The target was a YbgC/YbaW family acyl-CoA thioester hydrolase from Pseudomonadota. The site lay across several strands and their neighbouring loops, and the binder was an antibody Fv. All structures and binding outcomes described here were computed rather than measured.

Target sequence: MARKFRTSLDIRWGDLDAFNHVSNVAYLRYIEECRAQWMDSVPSHWQGPETGPVVANININYRQAIVWPARIEVSLKPLSPGRSSIKLEHEIRALDAEGRVGELYADATSTLVWIDKKSGESVPLPVSIRELAAAED

Starting binder: VH: QVQLVQSGAEVKKPGASVKVSCKASGYTFTSYFMHWVRQAPGQGLEWMGYIFLNINATKYNEKFKGKATMTSDTSASTAYMELSSLRSDDTAVYYCARFDPDDETMDYWGQGTTVTVSS VL: DIVMTQSPSTLSASVGDRVTITCKASQSVYNDLAWYQQKPGKAPKLLISDAKTLQSGVPSRFSGSGSGTEFTLTISSLQPDDFATYFCQQREDYPFTFGQGTKLEIK

The two are predicted to dock like this:
């Protein structure tokens, strides 16, 4: 089974919209932060001056509003990588004071494509990303 | 329902150009690649290149550089391939095919456009 | 360019037969290999992706196997609708080359 990567975040007051709920855009930033930490979790380079990922798509379901103050767990689970692309599953969940994971705020999927930054052509996934995606518990 | 509808058959003289269209419907056009594949009469399939509609970047098979130009009109959900300086050996059926980056498949194909180059 | 070599070029078989088509790559393409079916006058139809993954709506009598440099497409019990030309394609390295095709004919 693919390893699930997790990180925790405190909701910032500045993330709120006019209805005192975390804005829908902020959910995407939490997912992006978790993804960046996941890619950076080994001592190897997931991007460089020549190549890097683009997001081809994201699909997100907003299950429950998040109100401030709150602490959340953001998680991702990599699916089988292709030559140039990788699909990720994401969850955002409540995190209580004892570190227990609670109710689901959102779930999402995203697809990344690695490209050559100069030409825009798709390129093979970095070995480090392929190894992270292959990691199991 | 995903659908790719290509422009109709073309008959051209050597030296002319032709622009084949591929109109997409039923999906988010800019999230996908559009590939072009040709098939000369009685021959196999030959990959020509793609346009990645997310970032509007192209990759050509070296064989077709200078011959083919791939473009798009995102407001019309339409991909184009122009063939210049036509020769008789450009006679073929030209297909567009959607490439889904989620699973890296060419999952939907247009019906094909026959281009005939004759003097 | 990665050369994809299919065998046989033509195959005659009867309804109910088990049929195997082979595709060999000139260098490793890992599992970046797809199989397509094409009927006369029609666009190719994707059957198998990533060497082994059966596409939605494709009958379970179709299966793919192999990795690296040698791949097979198997039809376990040939049906009348299966008479067509079959192509493999690698998408590991540019240009994304196809095999020459295998024409499957009724005996």
């Amino acid at each position: 089974m693919a390893r699930k990567f997790r990180t925790s975040l405190d909701i910032r007051w500045g993330d709120l919209d006019a209805f005192n709920h975390v804005s829908n855009v902020a959910y995407l930033r939490y997912i992006e932060e978790c993804r960046a930490q996941w890619m950076d979790s080994v001592p190897s380079h997931w991007q460089g001056p020549e190549t890097g990922p683009v997001v081809a798509n994201i699909n997100i379901n907003y299950r429950q509003a998040i109100v401030w103050p709150a602490r959340i767990e953001v998680s991702l689970k990599p699916l089988s990588p292709g030559r140039s692309s990788i699909k990720l599953e994401h969850e955002i969940r409540a995190l209580d004071a004892e570190g227990r994971v609670g109710e689901l705020y959102a779930d999402a999927t995203s697809t990344l494509v690695w490209i050559d930054k100069k030409s825009g052509e798709s390129v093979p996934l970095p070995v480090s990303i392929r190894e992270l995606a292959a990691a199991e518990d | 329902q995903v659908q790719l509808v290509q422009s109709g058959a073309e008959v051209k003289k050597p030296g002319a150009s032709v622009k084949v269209s591929c109109k997409a419907s039923g999906y988010t056009f800019t999230s996908y690649f559009m590939h072009w594949v040709r098939q000369a009469p009685g021959q196999g399939l030959e990959w020509m290149g793609y346009i990645f509609l997310n970032i509007n970047a192209t990759k050509y098979n070296e064989k077709f550089k200078g011959k083919a130009t791939m473009t798009s009109d995102t407001s019309a959900s339409t991909a184009y391939m122009e063939l210049s300086s036509l020769r008789s050996d450009d006679t073929a059926v030209y297909y567009c095919a959607r490439f889904d980056p989620d699973d890296e498949t060419m999952d939907y194909w247009g019906q094909g456009t026959t281009v005939t180059v004759s003097s | 360019d990665i050369v994809m070599t299919q065998s046989p070029s033509t195959l005659s078989a009867s309804v109910g037969d088990r049929v195997t088509i082979t595709c060999k790559a000139s260098q490793s393409v890992y599992n970046d290999l797809a199989w397509y079916q094409q009927k006369p006058g029609k666009a190719p139809k994707l059957l198998i992706s990533d060497a082994k993954t059966l596409q939605s709506g494709v009958p379970s009598r179709f299966s793919g196997s192999g990795s690296g440099t040698e791949f097979t497409l198997t039809i376990s019990s040939l049906q009348p609708d299966d008479f067509a030309t079959y192509f493999c394609q690698q998408r590991e390295d540019y240009p994304f080359t196809f095999g020459q095709g295998t024409k499957l004919e009724i005996k």

Residues are numbered sequentially along each chain, without an antibody numbering scheme. The target's site included the strand from Val54 to Asn57, strand residues Ser85, Lys87, Thr111, Val113 and Ile115, the loops from Gly82 to Ser84 and Ser119 to Ser122, and helical Arg130. Each step modified the best design so far, called the template.

The first step changed heavy-chain Tyr50 to Leu and Ile55 to Gln, both in CDR-H2. The tyrosine had hydrogen-bonded to the backbone of target Ser122, and the isoleucine had rested against target Ile115. Together the changes were predicted to render the binder far less potent. No reliable bound structure emerged, and the loss could not be assigned to either change alone.

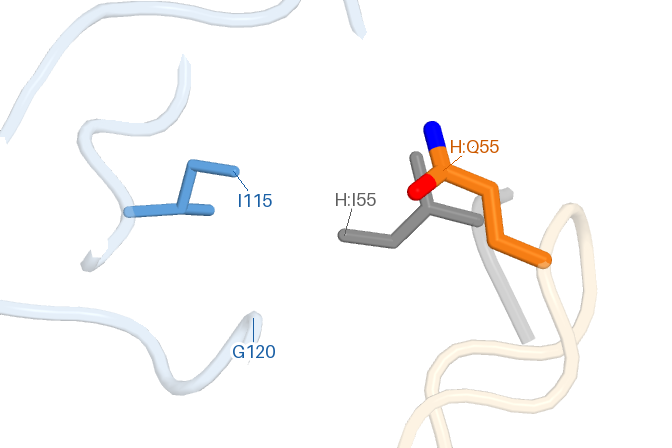
Heavy-chain Ile55 to Gln, overlaid on the template's pose, with the old side chain gray, the new one orange, and target Ile115 and Gly120 blue. Here and below, any dashes link polar atoms that lie close in one sampled model; the text counts only contacts that most of the models share.

The second step changed heavy-chain Glu104 to Leu in CDR-H3. The glutamate had lain against target Gly82, Arg83 and Ser85, hydrogen-bonding to the backbone from Arg83 to Ser85 and to the Ser85 side chain. The predicted effect on affinity was strongly detrimental. The variant could not be placed with confidence, plausibly because leucine's side chain could make none of those hydrogen bonds.

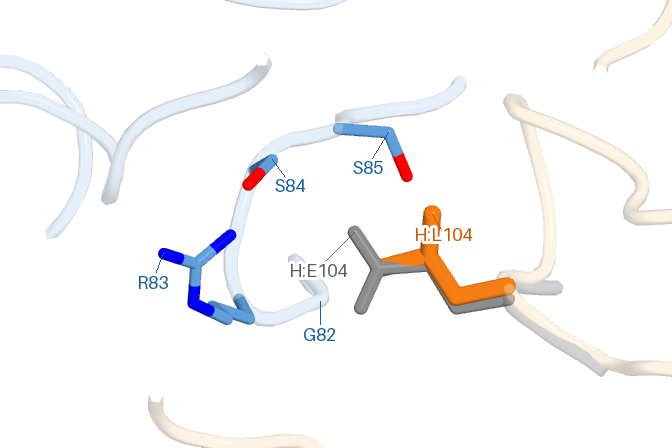
Heavy-chain Glu104 to Leu, overlaid on the template's pose beside target Gly82 through Ser85.

The third step changed heavy-chain Asp103 to Asn and light-chain Asp32 to Phe, the latter in CDR-L1. Asp103 had made no lasting contact, while Asp32 had only grazed target Arg83. Predicted affinity increased, and this variant became the template. Asn103 still had no steady partner, but Phe32 settled against target Gly82 and Arg83. That packing offered a likely explanation, although the two changes were not separated.

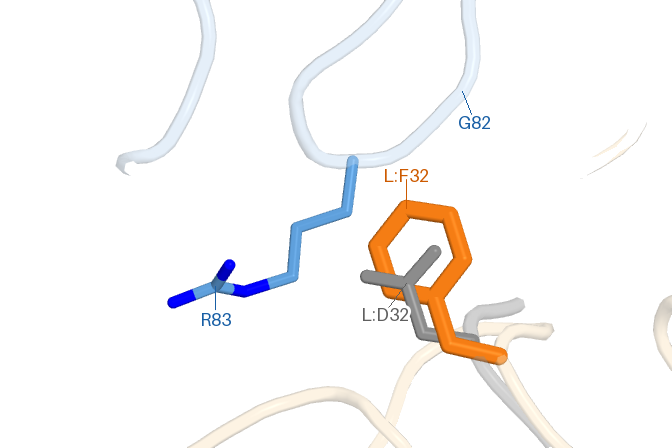
Light-chain Asp32 to Phe, with target Gly82 and Arg83.

The fourth step changed heavy-chain Tyr50 to Arg. In this template the tyrosine had hydrogen-bonded to both the backbone and the side chain of target Ser122. After the change, the binder was expected to show a large loss in affinity. Its bound position was uncertain, but a flexible, charged side chain was probably a poor substitute for a hydroxyl held on a rigid ring.

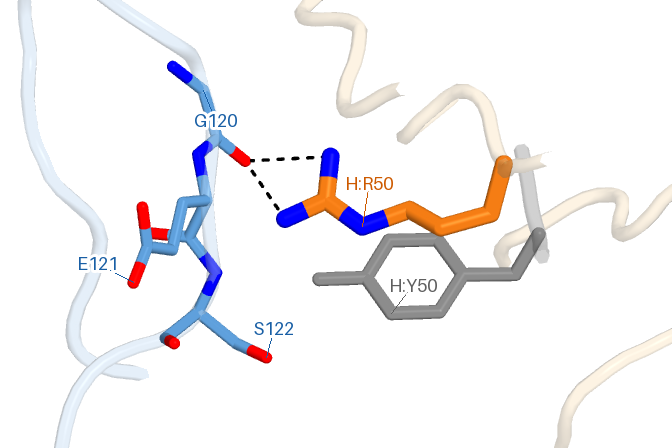
Heavy-chain Tyr50 to Arg, with target Gly120, Glu121 and Ser122.

The fifth step changed heavy-chain Asn54 to Met in CDR-H2, where the asparagine had hydrogen-bonded to the backbone of target Val55. This left the binder about as potent in prediction, and the template was kept. Methionine lay against target Val55 and Ala56, while heavy-chain Ser31 lost its hydrogen bond to the target Ala56 backbone. The added packing may have roughly offset the lost hydrogen bonding.

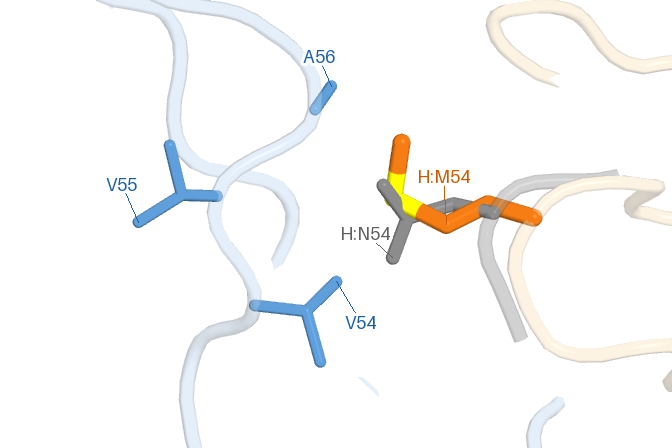
Heavy-chain Asn54 to Met, with target Val54, Val55 and Ala56.

The sixth step changed heavy-chain Tyr50 to Lys and Pro101 to Ile. The tyrosine had bonded to target Ser122. The proline, in CDR-H3, had touched target Ala56 and hydrogen-bonded through its own backbone to target Ser85. The computed effect on affinity was severely detrimental, and no dependable pose was found. Losing the tyrosine's hydroxyl, the proline's restraint on the loop, or both could have been responsible.

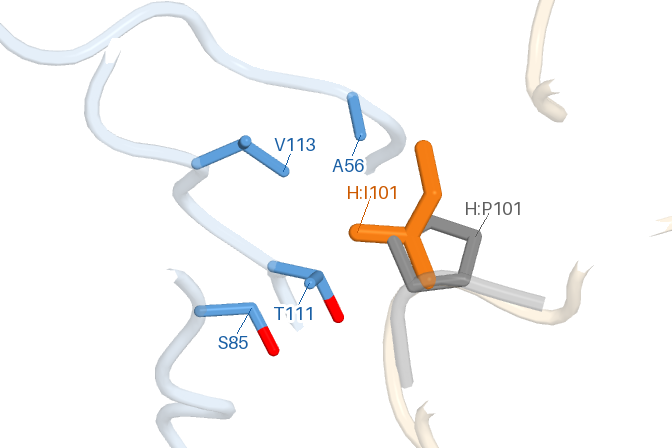
Heavy-chain Pro101 to Ile, overlaid on the template's pose near target Ala56, Ser85, Thr111 and Val113.

The seventh step combined heavy-chain Ile55 to Glu with Glu104 to Leu. The isoleucine had contacted target Ile115 and Gly120, and the glutamate had held target Gly82 through Ser85. The variant's predicted affinity decreased sharply relative to the template, and its placement was unreliable. Leu104 had already been damaging alone, so this step said little about Glu55.

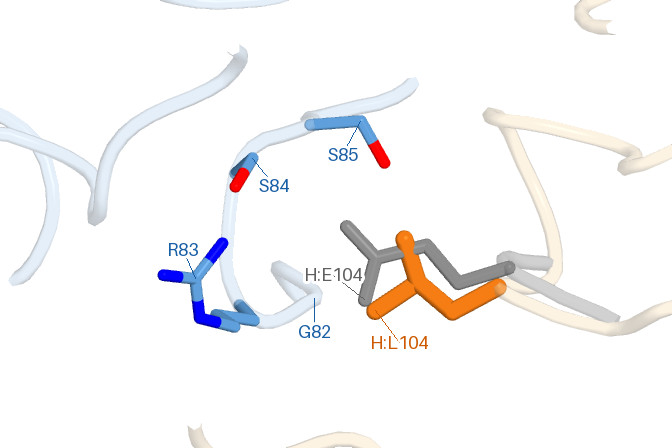
Heavy-chain Glu104 to Leu, superimposed on the template's pose with target Gly82 through Ser85.

The eighth step changed heavy-chain Asp102 to Glu in CDR-H3. The aspartate had hydrogen-bonded to target Asn57 and Thr111. After this change, the binder showed a large predicted loss in affinity, with no trustworthy complex to inspect. Because the charge was unchanged, the extra length was the likely problem.

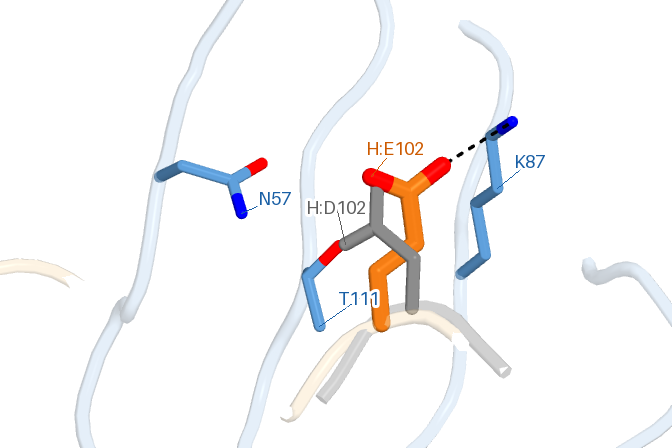
Heavy-chain Asp102 to Glu, with target Asn57, Lys87 and Thr111.

The ninth step changed heavy-chain Glu104 to Asp, shortening the side chain that had bonded to target Arg83, Ser84 and Ser85. This was predicted to render the binder much less potent. No convincing pose resulted, but the outcome suggested that charge was insufficient without glutamate's reach.

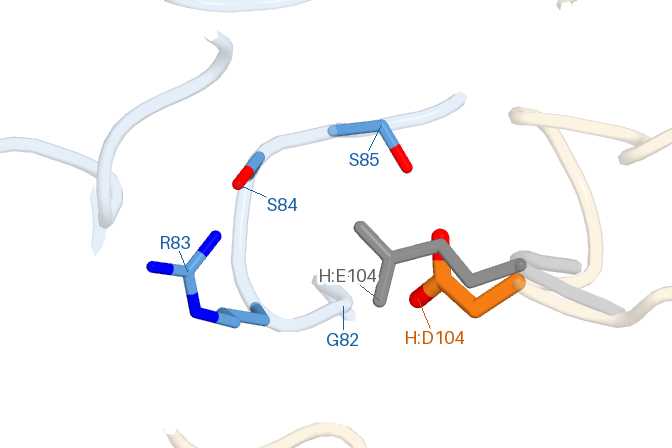
Heavy-chain Glu104 to Asp, overlaid on the template's pose beside target Gly82 through Ser85.

The tenth step changed heavy-chain Asn54 to Val, replacing the amide that had bonded to the backbone of target Val55. The predicted effect on affinity was strongly beneficial, and the variant became the template. The valine nestled against target Ala56. Unlike methionine, it spared the heavy-chain Ser31 hydrogen bond, so a compact nonpolar group may have suited this strand better. The contacts alone did not explain the size of the gain.

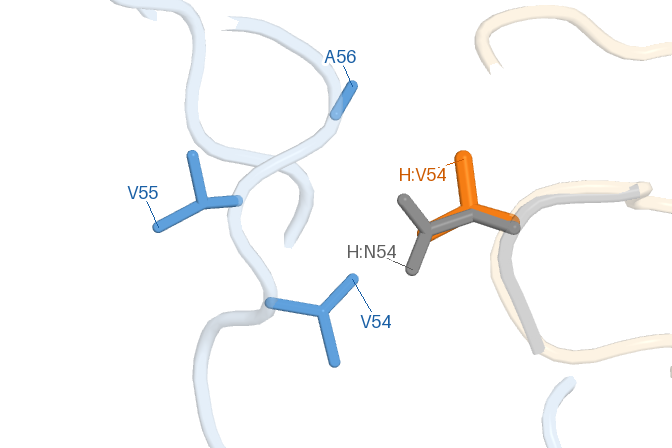
Heavy-chain Asn54 to Val, with target Val54, Val55 and Ala56.

The eleventh step paired heavy-chain Glu104 to Asp with light-chain Phe32 to Tyr. Both old residues had leaned on target Gly82 and Arg83, with the glutamate also bonding along Arg83 through Ser85. The variant's computed affinity fell far below the template's. Asp104 still touched target Gly82 and bonded to the Arg83 backbone, but no longer reached Ser84 or Ser85. Tyr32 contacted target Arg83 and hydrogen-bonded to Arg130, and heavy-chain Pro101 gained contact with target Val113. Given the ninth step, the shorter acid probably drove the loss.

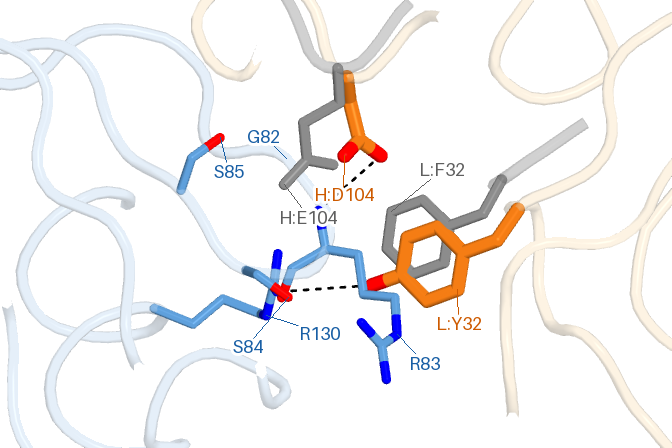
Heavy-chain Glu104 to Asp and light-chain Phe32 to Tyr, with target Gly82 through Ser85 and Arg130.

The twelfth step changed heavy-chain Ala57 to Ser and Asp102 to Gly. The alanine, in CDR-H2, had touched target Gly120. The aspartate had bonded to target Asn57 and Thr111 and formed a salt bridge with Lys87. After these changes, the binder showed a predicted gain in affinity and became the template. Ser57 kept the contact with target Gly120 and added a hydrogen bond to its backbone, while Gly102 merely brushed target Ser85, Lys87 and Thr111. The new bond may have helped, or glycine may have relieved crowding where glutamate had fared badly. Neither change was tested alone.

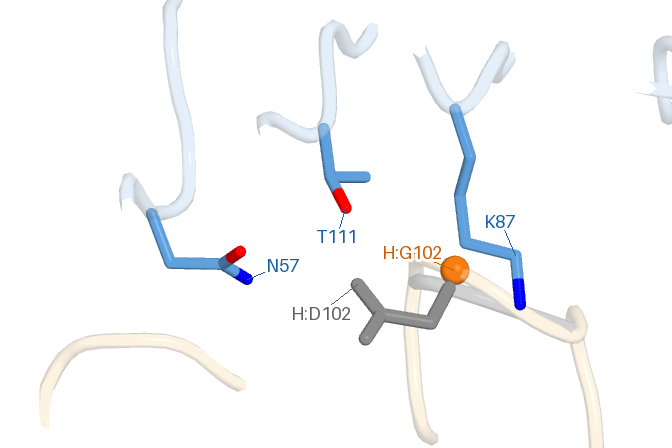
Heavy-chain Asp102 to Gly, with target Asn57, Lys87 and Thr111.

The thirteenth step changed light-chain Phe96 to Tyr in CDR-L3, where the ring had made only glancing contact with target Arg83. This was predicted to render the binder neither appreciably more nor less potent, so the template stood. Tyrosine only skimmed target Arg83 and Ser122, and its hydroxyl apparently found no useful partner.

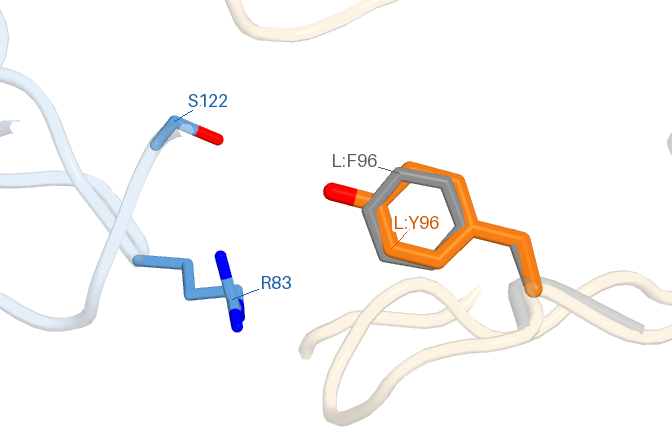
Light-chain Phe96 to Tyr, with target Arg83 and Ser122.

The fourteenth step changed heavy-chain Ile55 to Ser and Asn103 to Glu. The isoleucine had rested against target Ile115 and Gly120, and the asparagine had by then acquired a hydrogen bond to target Lys87. The expected effect on affinity was detrimental. Ser55 kept those neighbours and bonded to the target Gly120 backbone, while Glu103 formed a salt bridge with target Lys87. Heavy-chain Val54 gained contact with target Val54 as heavy-chain Phe52 lost it, and the heavy-chain Gly102 backbone bonded to target Ser85. The new polar contacts may not have repaid the lost nonpolar bulk or the cost of shedding water, though the changes were not separated.

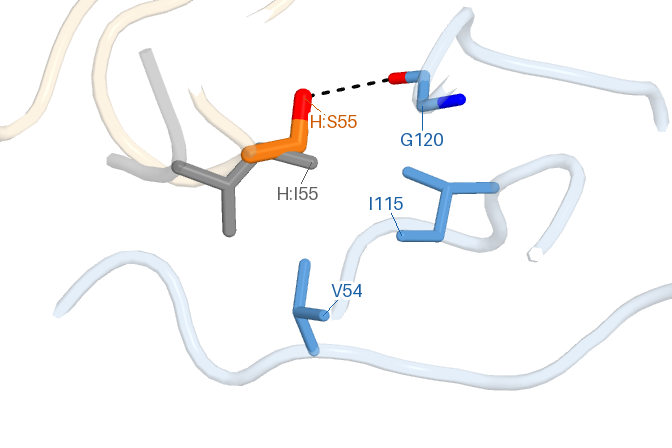
Heavy-chain Ile55 to Ser, with target Val54, Ile115 and Gly120.

The best design was the template from the twelfth step, which had a confidently modelled interface and was predicted to bind far better than the start. It carried heavy-chain Asn54 to Val, Ala57 to Ser, Asp102 to Gly and Asp103 to Asn, plus light-chain Asp32 to Phe.

Final binder: VH: QVQLVQSGAEVKKPGASVKVSCKASGYTFTSYFMHWVRQAPGQGLEWMGYIFLVINSTKYNEKFKGKATMTSDTSASTAYMELSSLRSDDTAVYYCARFDPGNETMDYWGQGTTVTVSS VL: DIVMTQSPSTLSASVGDRVTITCKASQSVYNFLAWYQQKPGKAPKLLISDAKTLQSGVPSRFSGSGSGTEFTLTISSLQPDDFATYFCQQREDYPFTFGQGTKLEIK

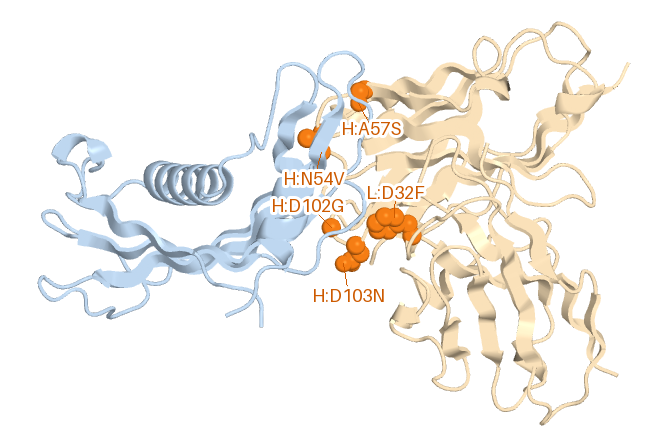
The final complex, with the target pale blue, the binder pale orange, and side chains that differ from the start as orange spheres.

Overall, the predictions favored glutamate at heavy-chain 104 to reach the target backbone from Arg83 to Ser85, tyrosine at heavy-chain 50 to bond to target Ser122, and compact, nonpolar valine at heavy-chain 54 against target Ala56. Paired changes gave more tentative support to light-chain Phe32 against target Gly82 and Arg83 and, on the heavy chain, to nonpolar Ile55, hydrogen-bonding Ser57, small Gly102 and neutral Asn103. Heavy-chain Phe52 covered the target's nonpolar strand residues, while heavy-chain Lys59 and light-chain Tyr94 engaged the loop around target Glu121, though none of these was varied. The predictions argued against shortening or removing the acid at heavy-chain 104, putting a flexible positive side chain at heavy-chain 50, and lengthening the acid at heavy-chain 102.